The target was a DUF559 domain-containing protein from unclassified Ignavibacteriota, possibly just one domain of it.

Target sequence: MKFIPYNTELKLRARELRKRLTKAERKIWADFLSSLNIPIKRQKVLDNYIVDFYCSKAKLVIEVDGDSHSTKDGIEYDEHRTAVLESFGLEVIRFTNDEVLFEFNKVQDTIIEKIASKAGIGIEELI

Starting nanobody (VHH), numbered sequentially rather than by an antibody scheme: DVQLQASGGGSVQAGGSLRLSCVASQNILRFNKLGWYRQVPGSQRERVALIFQQYIYVAGSVEGRFTISRDNAKNSIYLQMNNLKPEDSAVYYCRAGRNHDYWGQGTQVTVSS

Here is the predicted structure of the unmutated complex.
Amino acid sequence: MKFIPYNTELKLRARELRKRLTKAERKIWADFLSSLNIPIKRQKVLDNYIVDFYCSKAKLVIEVDGDSHSTKDGIEYDEHRTAVLESFGLEVIRFTNDEVLFEFNKVQDTIIEKIASKAGIGIEELI
Amino acid sequence: DVQLQASGGGSVQAGGSLRLSCVASQNILRFNKLGWYRQVPGSQRERVALIFQQYIYVAGSVEGRFTISRDNAKNSIYLQMNNLKPEDSAVYYCRAGRNHDYWGQGTQVTVSS
Repeated sequence: MKFIPYNTELKLRARELRKRLTKAERKIWADFLSSLNIPIKRQKVLDNYIVDFYCSKAKLVIEVDGDSHSTKDGIEYDEHRTAVLESFGLEVIRFTNDEVLFEFNKVQDTIIEKIASKAGIGIEELI
Repeated sequence: DVQLQASGGGSVQAGGSLRLSCVASQNILRFNKLGWYRQVPGSQRERVALIFQQYIYVAGSVEGRFTISRDNAKNSIYLQMNNLKPEDSAVYYCRAGRNHDYWGQGTQVTVSS
């Protein structure tokens, strides 16, 4: 990862975005993922990465990401990370903080349908 | 500590209707699972109906006859049971939970032919 200098206003904005990321992560876990009838791990180490949520039975990584990656380096890092995780047979799905906070029903539908399909079980078995 | 009070059971003729109620001692918006289960002596408790977020489950044996609902203002969970059959006779328990489940003490439903 390349080291990028930061300015003070971006530091304050990054701190606020991290607070939002934490809120969205807590919401999706507490309201949904932790109560699904399938094991899901938080902050799972896979290779050299820590992923937000991991369902091994579905081979699925779920990430909550508050930032549009507007820099070239940020986009390249995310693409490489995804490629490495996919090389282990994992699928990666990503949601923004805003999607989790303000479009939660859609986020839940996407996740539950993906897990059901990949794990080969009915949605009713997951609830 | 969460308390659930189930009521509305009783005896009814086959084809009749009953409405079960379950009142929670805490705001039910704090729970992501709200449901009704039933048990006959000697059997495991079975899931009858469940609200989990926007998802609703209803057991196949009661589909089209039973409807689960909630009233957030009254901290209440309901089970409307229509076209009751003798095989629906059981103790009905309400459930509320997130990571930990809380159960009502049950209400008896007896359906006679």

All structures and binding effects described here were predicted by computation, and none was measured.

Step 1 changed the binder's F to L at position 52 and Y to R at position 57, both in CDR2. F52 lay against target F32, S35, L36 and I127, and Y57 against target E124. The pair was expected to hurt badly. No reliable binding arrangement emerged. Leucine may have been too small for that mostly hydrophobic patch, though the arginine could also have been responsible.

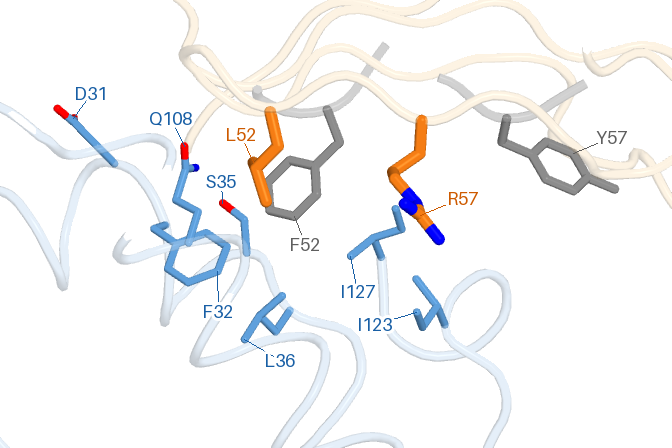
F to L at position 52 and Y to R at position 57 near target F32, S35, L36 and I127, with old side chains gray, new ones orange and target residues blue. These views use one predicted model apiece and draw its polar contacts as dashes; some don't hold up in repeat predictions, and the text doesn't count them.

Step 2 paired F to L at position 52 with Q to E at position 53. Next to F52 and its hydrophobic patch, binder Q53 hydrogen-bonded to the backbone of target D31 and touched D31 and Q108. This too was expected to hurt heavily, and the nanobody could not be placed with confidence. Besides losing the ring, it plausibly suffered from a negative charge beside target D31.

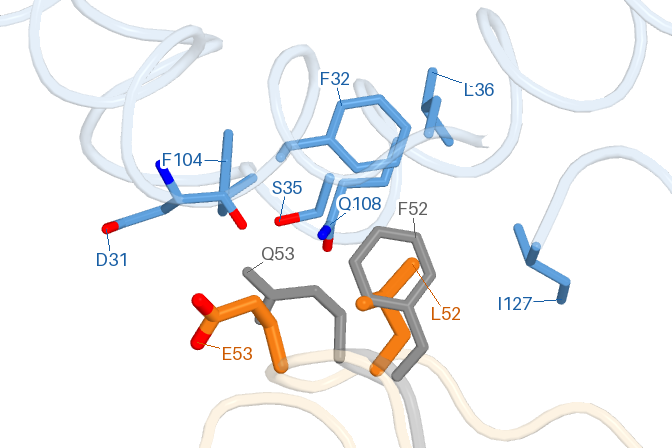
F to L at position 52 and Q to E at position 53, with target D31, F32, L36 and Q108.

In step 3 the edits were Y to F at position 55 in CDR2 and R to T at position 98 in CDR3. Y55 rested on target F32, Q108 and I112 and hydrogen-bonded to Q108 and D109. R98 formed a salt bridge with target D31 and hydrogen bonds to A30 and S35. The prediction was that they would hurt severely, leaving no dependable complex. The tyrosine's hydroxyl and the arginine's charge disappeared together, so their shares could not be separated.

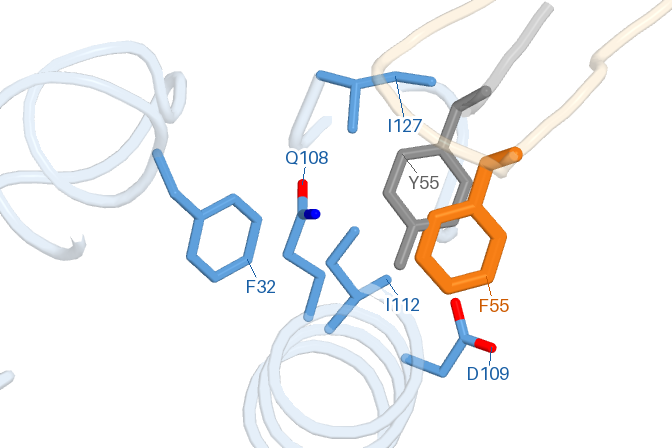
Y to F at position 55, with target F32, Q108, D109 and I112.

Step 4 made F to E at position 52 and Y to T at position 57, removing the rings that met the target's F32/L36/I127 patch and E124, respectively. A large loss of binding was expected, and the binding mode became uncertain. Burying a carboxylate among hydrophobic side chains is costly, which made position 52 the likelier culprit.

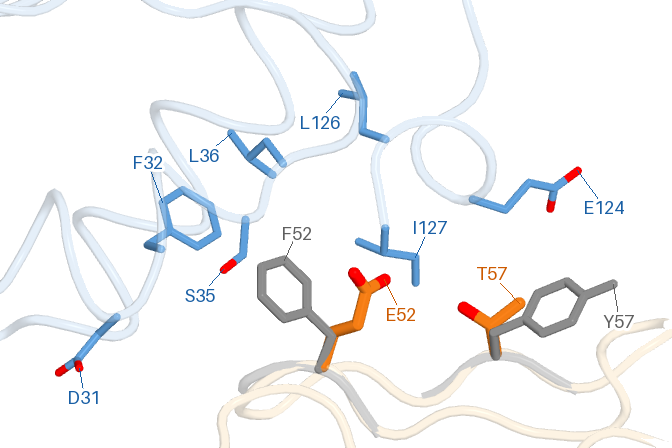
F to E at position 52 and Y to T at position 57, overlaid on the earlier design's pose, with target F32, L36, E124 and I127.

Step 5 combined K to L at position 33 in CDR1 with N to S at position 99 in CDR3. K33 leaned on target S35 and hydrogen-bonded to its backbone, while N99 only grazed target S34. These edits were expected to hurt a great deal, with no trustworthy fit. I suspected the lysine's loss more, since a leucine side chain cannot donate a hydrogen bond.

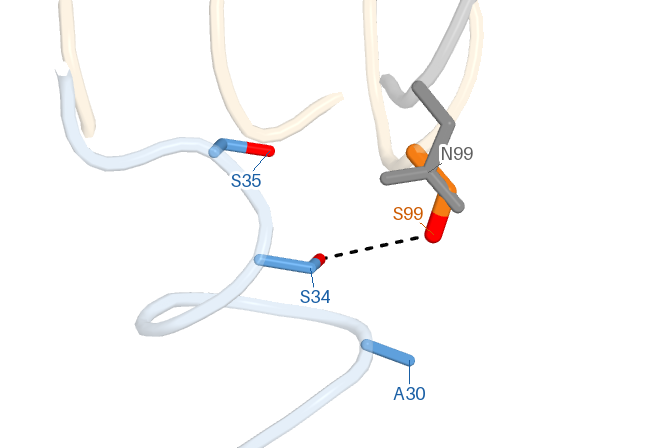
N to S at position 99, with target A30, S34 and S35.

Step 6 was Q to I at position 54, in CDR2. The glutamine sat against target N105 and Q108 and hydrogen-bonded to the N105 backbone, Q108 and D109. On its own, this edit was expected to hurt greatly. The complex was no longer well defined, probably because a branched hydrocarbon offered nothing to this polar stretch of helix.

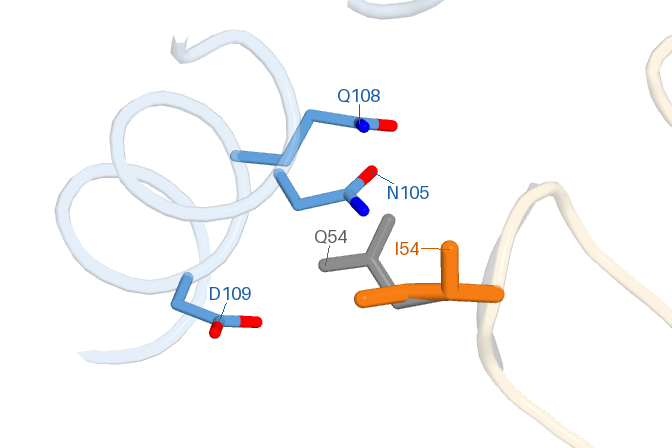
Q to I at position 54, with target N105, Q108 and D109.

For step 7, Y to W at position 55 came with N to D at position 99. Y55 had hydrogen-bonded to target Q108 and D109 while touching F32 and I112, and N99 had brushed target S34. The combination was expected to hurt. W55 lay against target F32, Q108, D109 and I112 without hydrogen bonds, and D99 remained peripheral. Binder Q53 gained a bond to target Q108 but stopped resting on D31. The bulkier ring may have fitted less well, or the added charge may have been unwelcome near target D31.

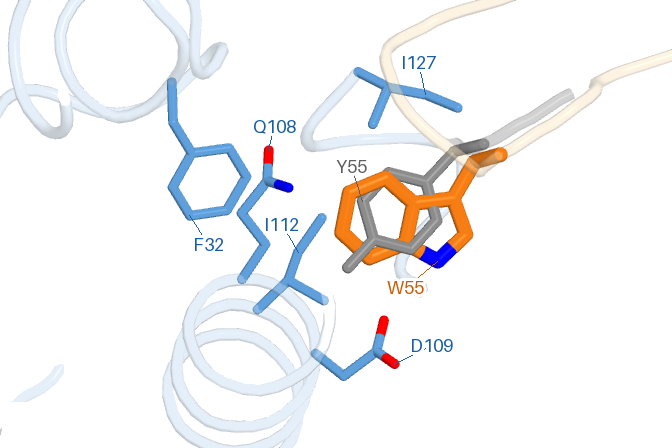
Y to W at position 55, with target F32, Q108, D109 and I112.

Step 8 introduced L to P at position 50 and Y to W at position 55. L50, in CDR2, touched target I127, and Y55 lay along the helix carrying target Q108, D109 and I112. Here the edits were expected to hurt drastically, and no convincing docking was found. Since W55 had still allowed a defined complex in step 7, the proline was the stronger suspect, perhaps distorting the strand leading into the loop.

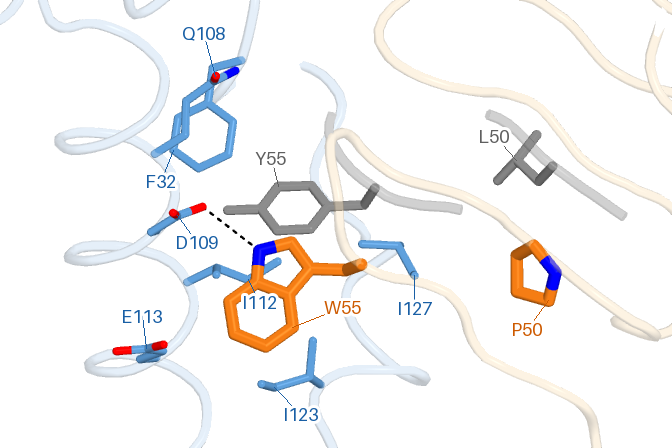
Y to W at position 55 and L to P at position 50, with target F32, Q108, I112 and I127.

Step 9 tried Q to H at position 54, where the glutamine bonded to target Q108, D109 and the backbone of N105. This edit was expected to help, and the variant became the incumbent in place of the starting design. H54 hydrogen-bonded to target N105, Q108 and D109 and stayed against N105 and Q108, while binder Q53 picked up a bond to Q108. Histidine probably suited the site by keeping the polar chemistry that isoleucine lacked, in a more rigid side chain than glutamine.

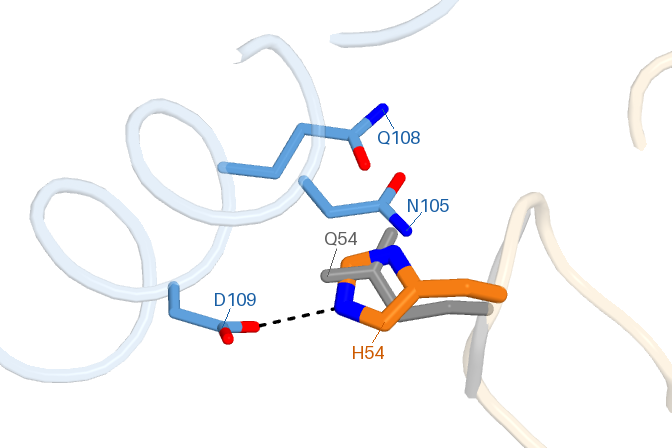
Q to H at position 54, with target N105, Q108 and D109.

Step 10 made Y to F at position 55 and R to K at position 98. Y55 still hydrogen-bonded to target Q108 and D109, and R98 held the salt bridge to target D31 and a bond to the A30 backbone. Together they were expected to help, so both joined H54 in the incumbent. F55 kept the ring contacts with target F32, Q108 and I112, without the hydrogen bonds. K98 preserved the salt bridge and lay along target A30 and D31. The contacts did not explain the gain, but the contrast with step 3 suggested that the charge at 98 mattered more than the hydroxyl at 55, although position 54 also differed.

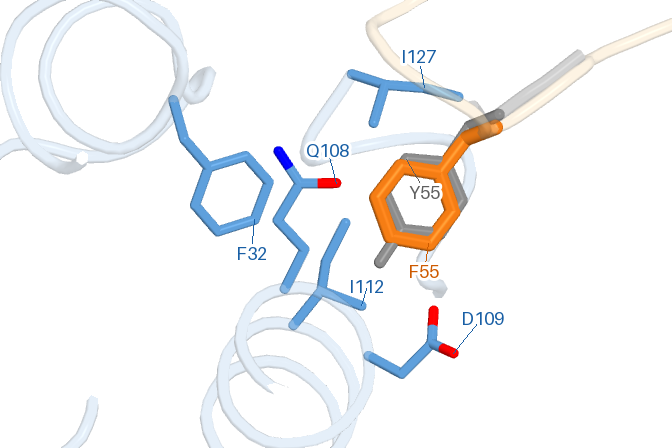
Y to F at position 55, with target F32, Q108, D109 and I112.

Step 11 joined N to D at position 32, in CDR1, with Y to T at position 57. Binder N32 hydrogen-bonded to target S35 and the D31 backbone, and Y57 touched target E124. The pair was expected to hurt. Binder D32 kept only the S35 bond, while T57 reached target E124 and I127. Binder K33 also lost its close fit with target S35, as did Q53 with target D31 and Q108. Aspartate probably fell short because it cannot donate to a backbone carbonyl and would repel target D31, though it was not tested alone.

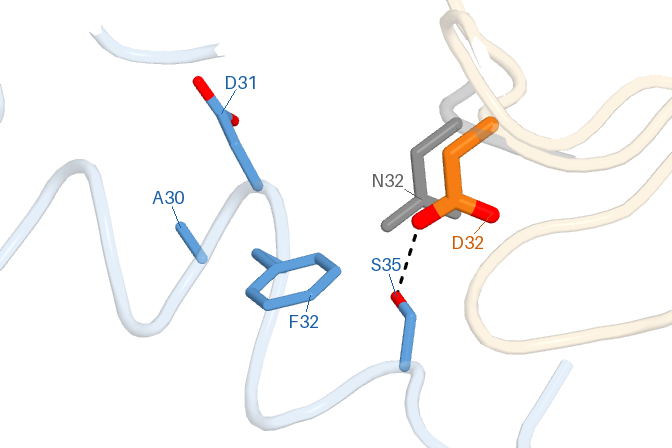
N to D at position 32, with target A30, D31, F32 and S35.

Step 12 made only N to H at position 32, replacing the amide that linked target S35 and the D31 backbone. It was expected to hurt as well. Binder H32 kept the S35 bond and pressed against target D31, but lost the backbone bond. K98's salt bridge vanished, along with Q53's close fit to target D31 and Q108. The ring may have crowded its neighbors, and both replacements at 32 pointed to the value of asparagine's backbone bond.

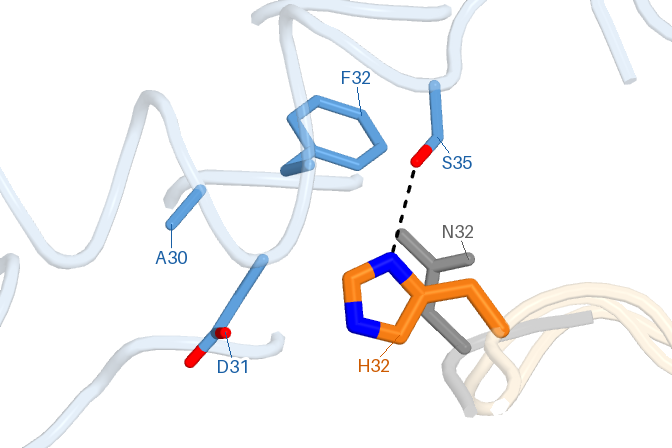
N to H at position 32, with target A30, D31, F32 and S35.

In step 13, F to Q at position 55 accompanied N to V at position 99. F55 covered target F32, Q108 and I112, whereas N99 had no consistent contact. These edits were expected to hurt sharply, and the binder's placement became unreliable. Losing the ring over hydrophobic target residues seemed the likelier cause, though an effect of valine on CDR3's shape remained possible.

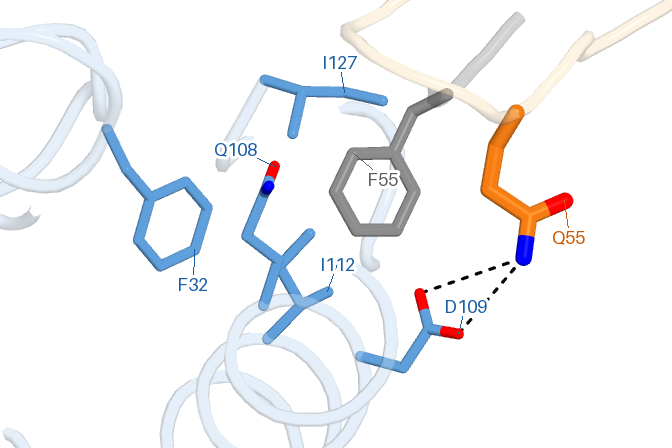
F to Q at position 55, with target F32, Q108 and I112.

Step 14 changed F to N at position 52 and F to H at position 55. Both rings touched target F32, with F52 also reaching S35, L36 and I127, and F55 reaching Q108 and I112. The expected harm was large, and no credible complex formed in the prediction. Polar replacements presumably left the target's hydrophobic surface poorly covered.

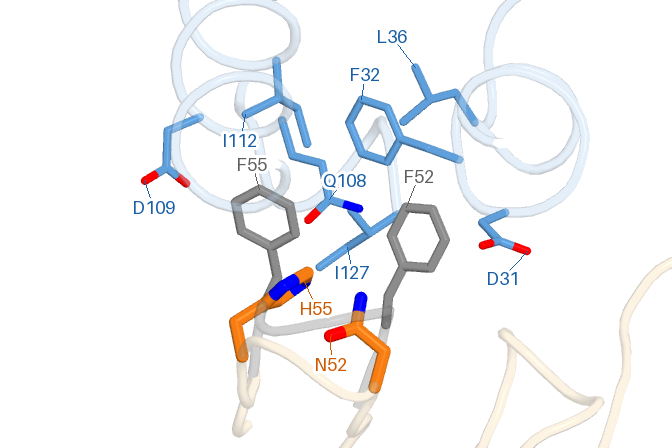
F to H at position 55 and F to N at position 52, overlaid on the earlier design's pose, with target F32, L36, I112 and I127.

Step 15 made Q to N at position 53 and D to E at position 101, in CDR3. Q53 touched target D31 and Q108, hydrogen-bonding to the former's backbone and to the latter, while D101 made no lasting contact. The pair was expected to help, and both edits entered the incumbent. N53 kept those bonds and its fit against Q108, though it no longer rested on D31, and E101 stayed out of contact. H54 lost its bond to target Q108, and F55 its contact with target F32. A shorter amide might have bridged the gap with less flexibility, but the contacts gave no clear explanation and neither edit was isolated.

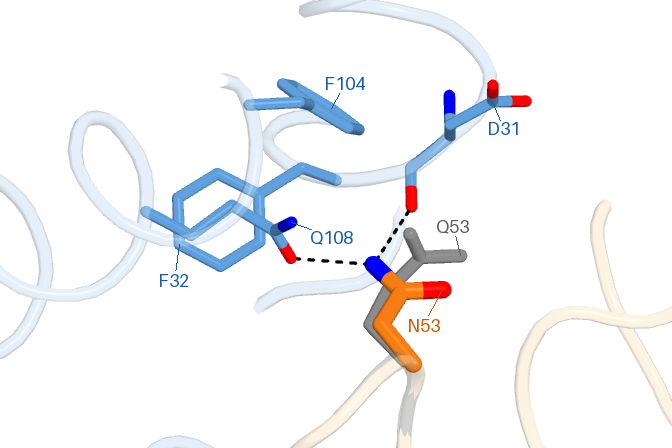
Q to N at position 53, with target D31, F32 and Q108.

Step 16 tested L to F at position 50 with F to Y at position 55. L50 touched target I127, and F55 touched target Q108 and I112. This combination was expected to hurt. F50 still met I127, while Y55 gained a hydrogen bond to target D109 and kept I112 but lost Q108. The extra bulk at 50 brought no new partner, and the new bond may not have repaid the cost of stripping water from the hydroxyl.

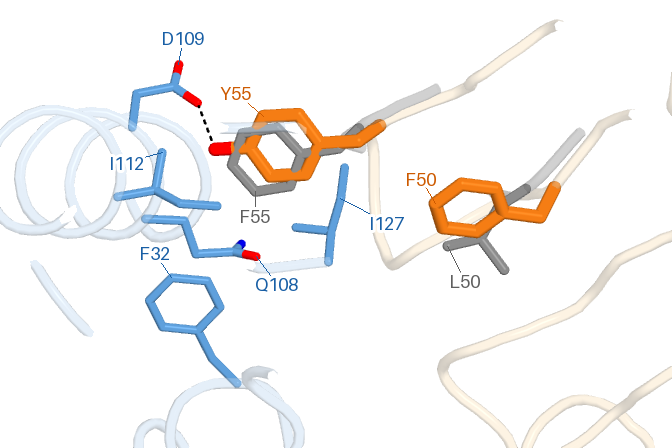
F to Y at position 55 and L to F at position 50, with target Q108, D109, I112 and I127.

Step 17 restored starting residues through H to Q at position 54 and F to Y at position 55. H54 had bonded to target N105 and D109, and F55 had rested on target Q108 and I112. The reversal was expected to hurt. Q54 bonded to the N105 backbone, Q108 and D109, and Y55 added bonds to Q108 and D109 while keeping the ring contacts. Extra hydrogen bonds thus did not mean better predicted binding. Giving up histidine probably contributed, in line with step 9, and tyrosine may have too.

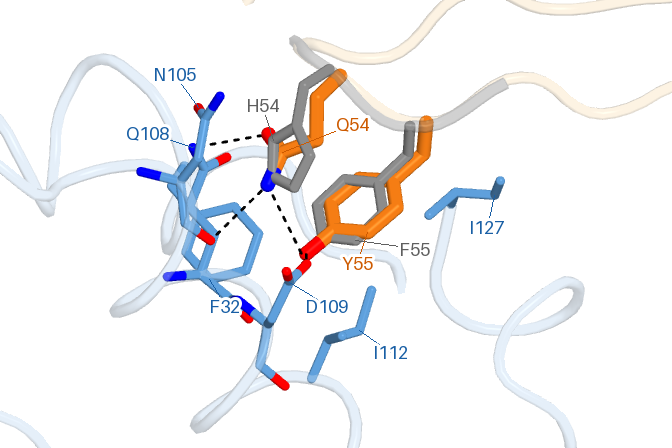
F to Y at position 55 and H to Q at position 54, with target N105, Q108, D109 and I112.

Step 18 was Y to N at position 57, whose ring lay against target E124. It was expected to make little difference, and the incumbent stayed. N57 only skimmed target E124 and I127, suggesting that the ring contributed little. That also cast more suspicion on the accompanying edits in steps 1, 4 and 11, although those used other residues at 57.

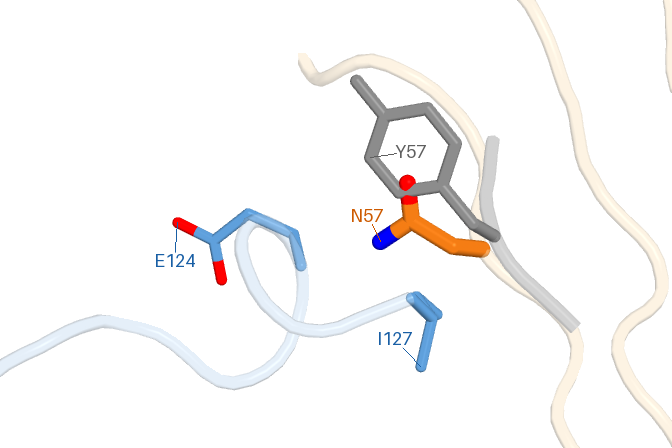
Y to N at position 57, with target E124 and I127.

The best design overall was the incumbent from step 15, carrying N53, H54, F55, K98 and E101. It was predicted to bind far better than the start, with a confidently modelled interface.

Final sequence: DVQLQASGGGSVQAGGSLRLSCVASQNILRFNKLGWYRQVPGSQRERVALIFNHFIYVAGSVEGRFTISRDNAKNSIYLQMNNLKPEDSAVYYCRAGKNHEYWGQGTQVTVSS

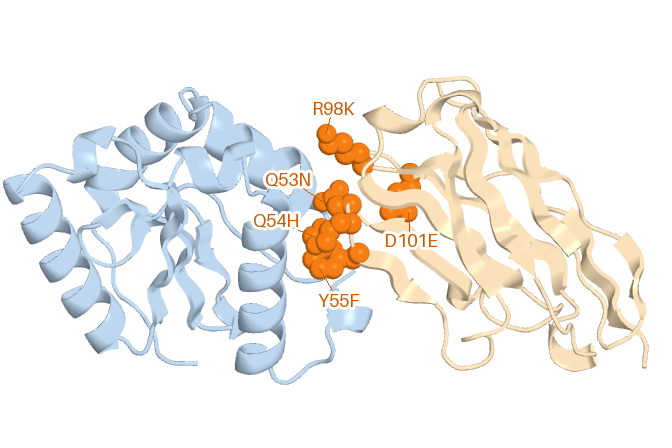
The whole final complex, with the target pale blue, the binder pale orange and side chains that differ from the start shown as orange spheres.

For this target, the predictions favored a hydrophobic center with well-matched polar residues around it. Binder F52 covered target F32, L36 and I127, and every variant that replaced it fared far worse, though always with a second edit. Position 55 appeared to want a hydrophobic ring against target Q108 and I112, with phenylalanine in the best design. Binder L50 touched target I127, and framework R47, never edited, bonded to the backbone of target E124 and I127.

On the polar side, the best evidence favored histidine at 54, facing target N105 and D109, and asparagine at 32, linking target D31 and S35. The predictions also supported a neutral amide at 53, lysine at 33 beside target S35, and a positive charge at 98 for target D31. Position 57 looked more forgiving. They argued against a branched hydrocarbon at 54 and, less directly, against acids near target D31, small or polar replacements for the rings at 52 and 55, and proline at 50.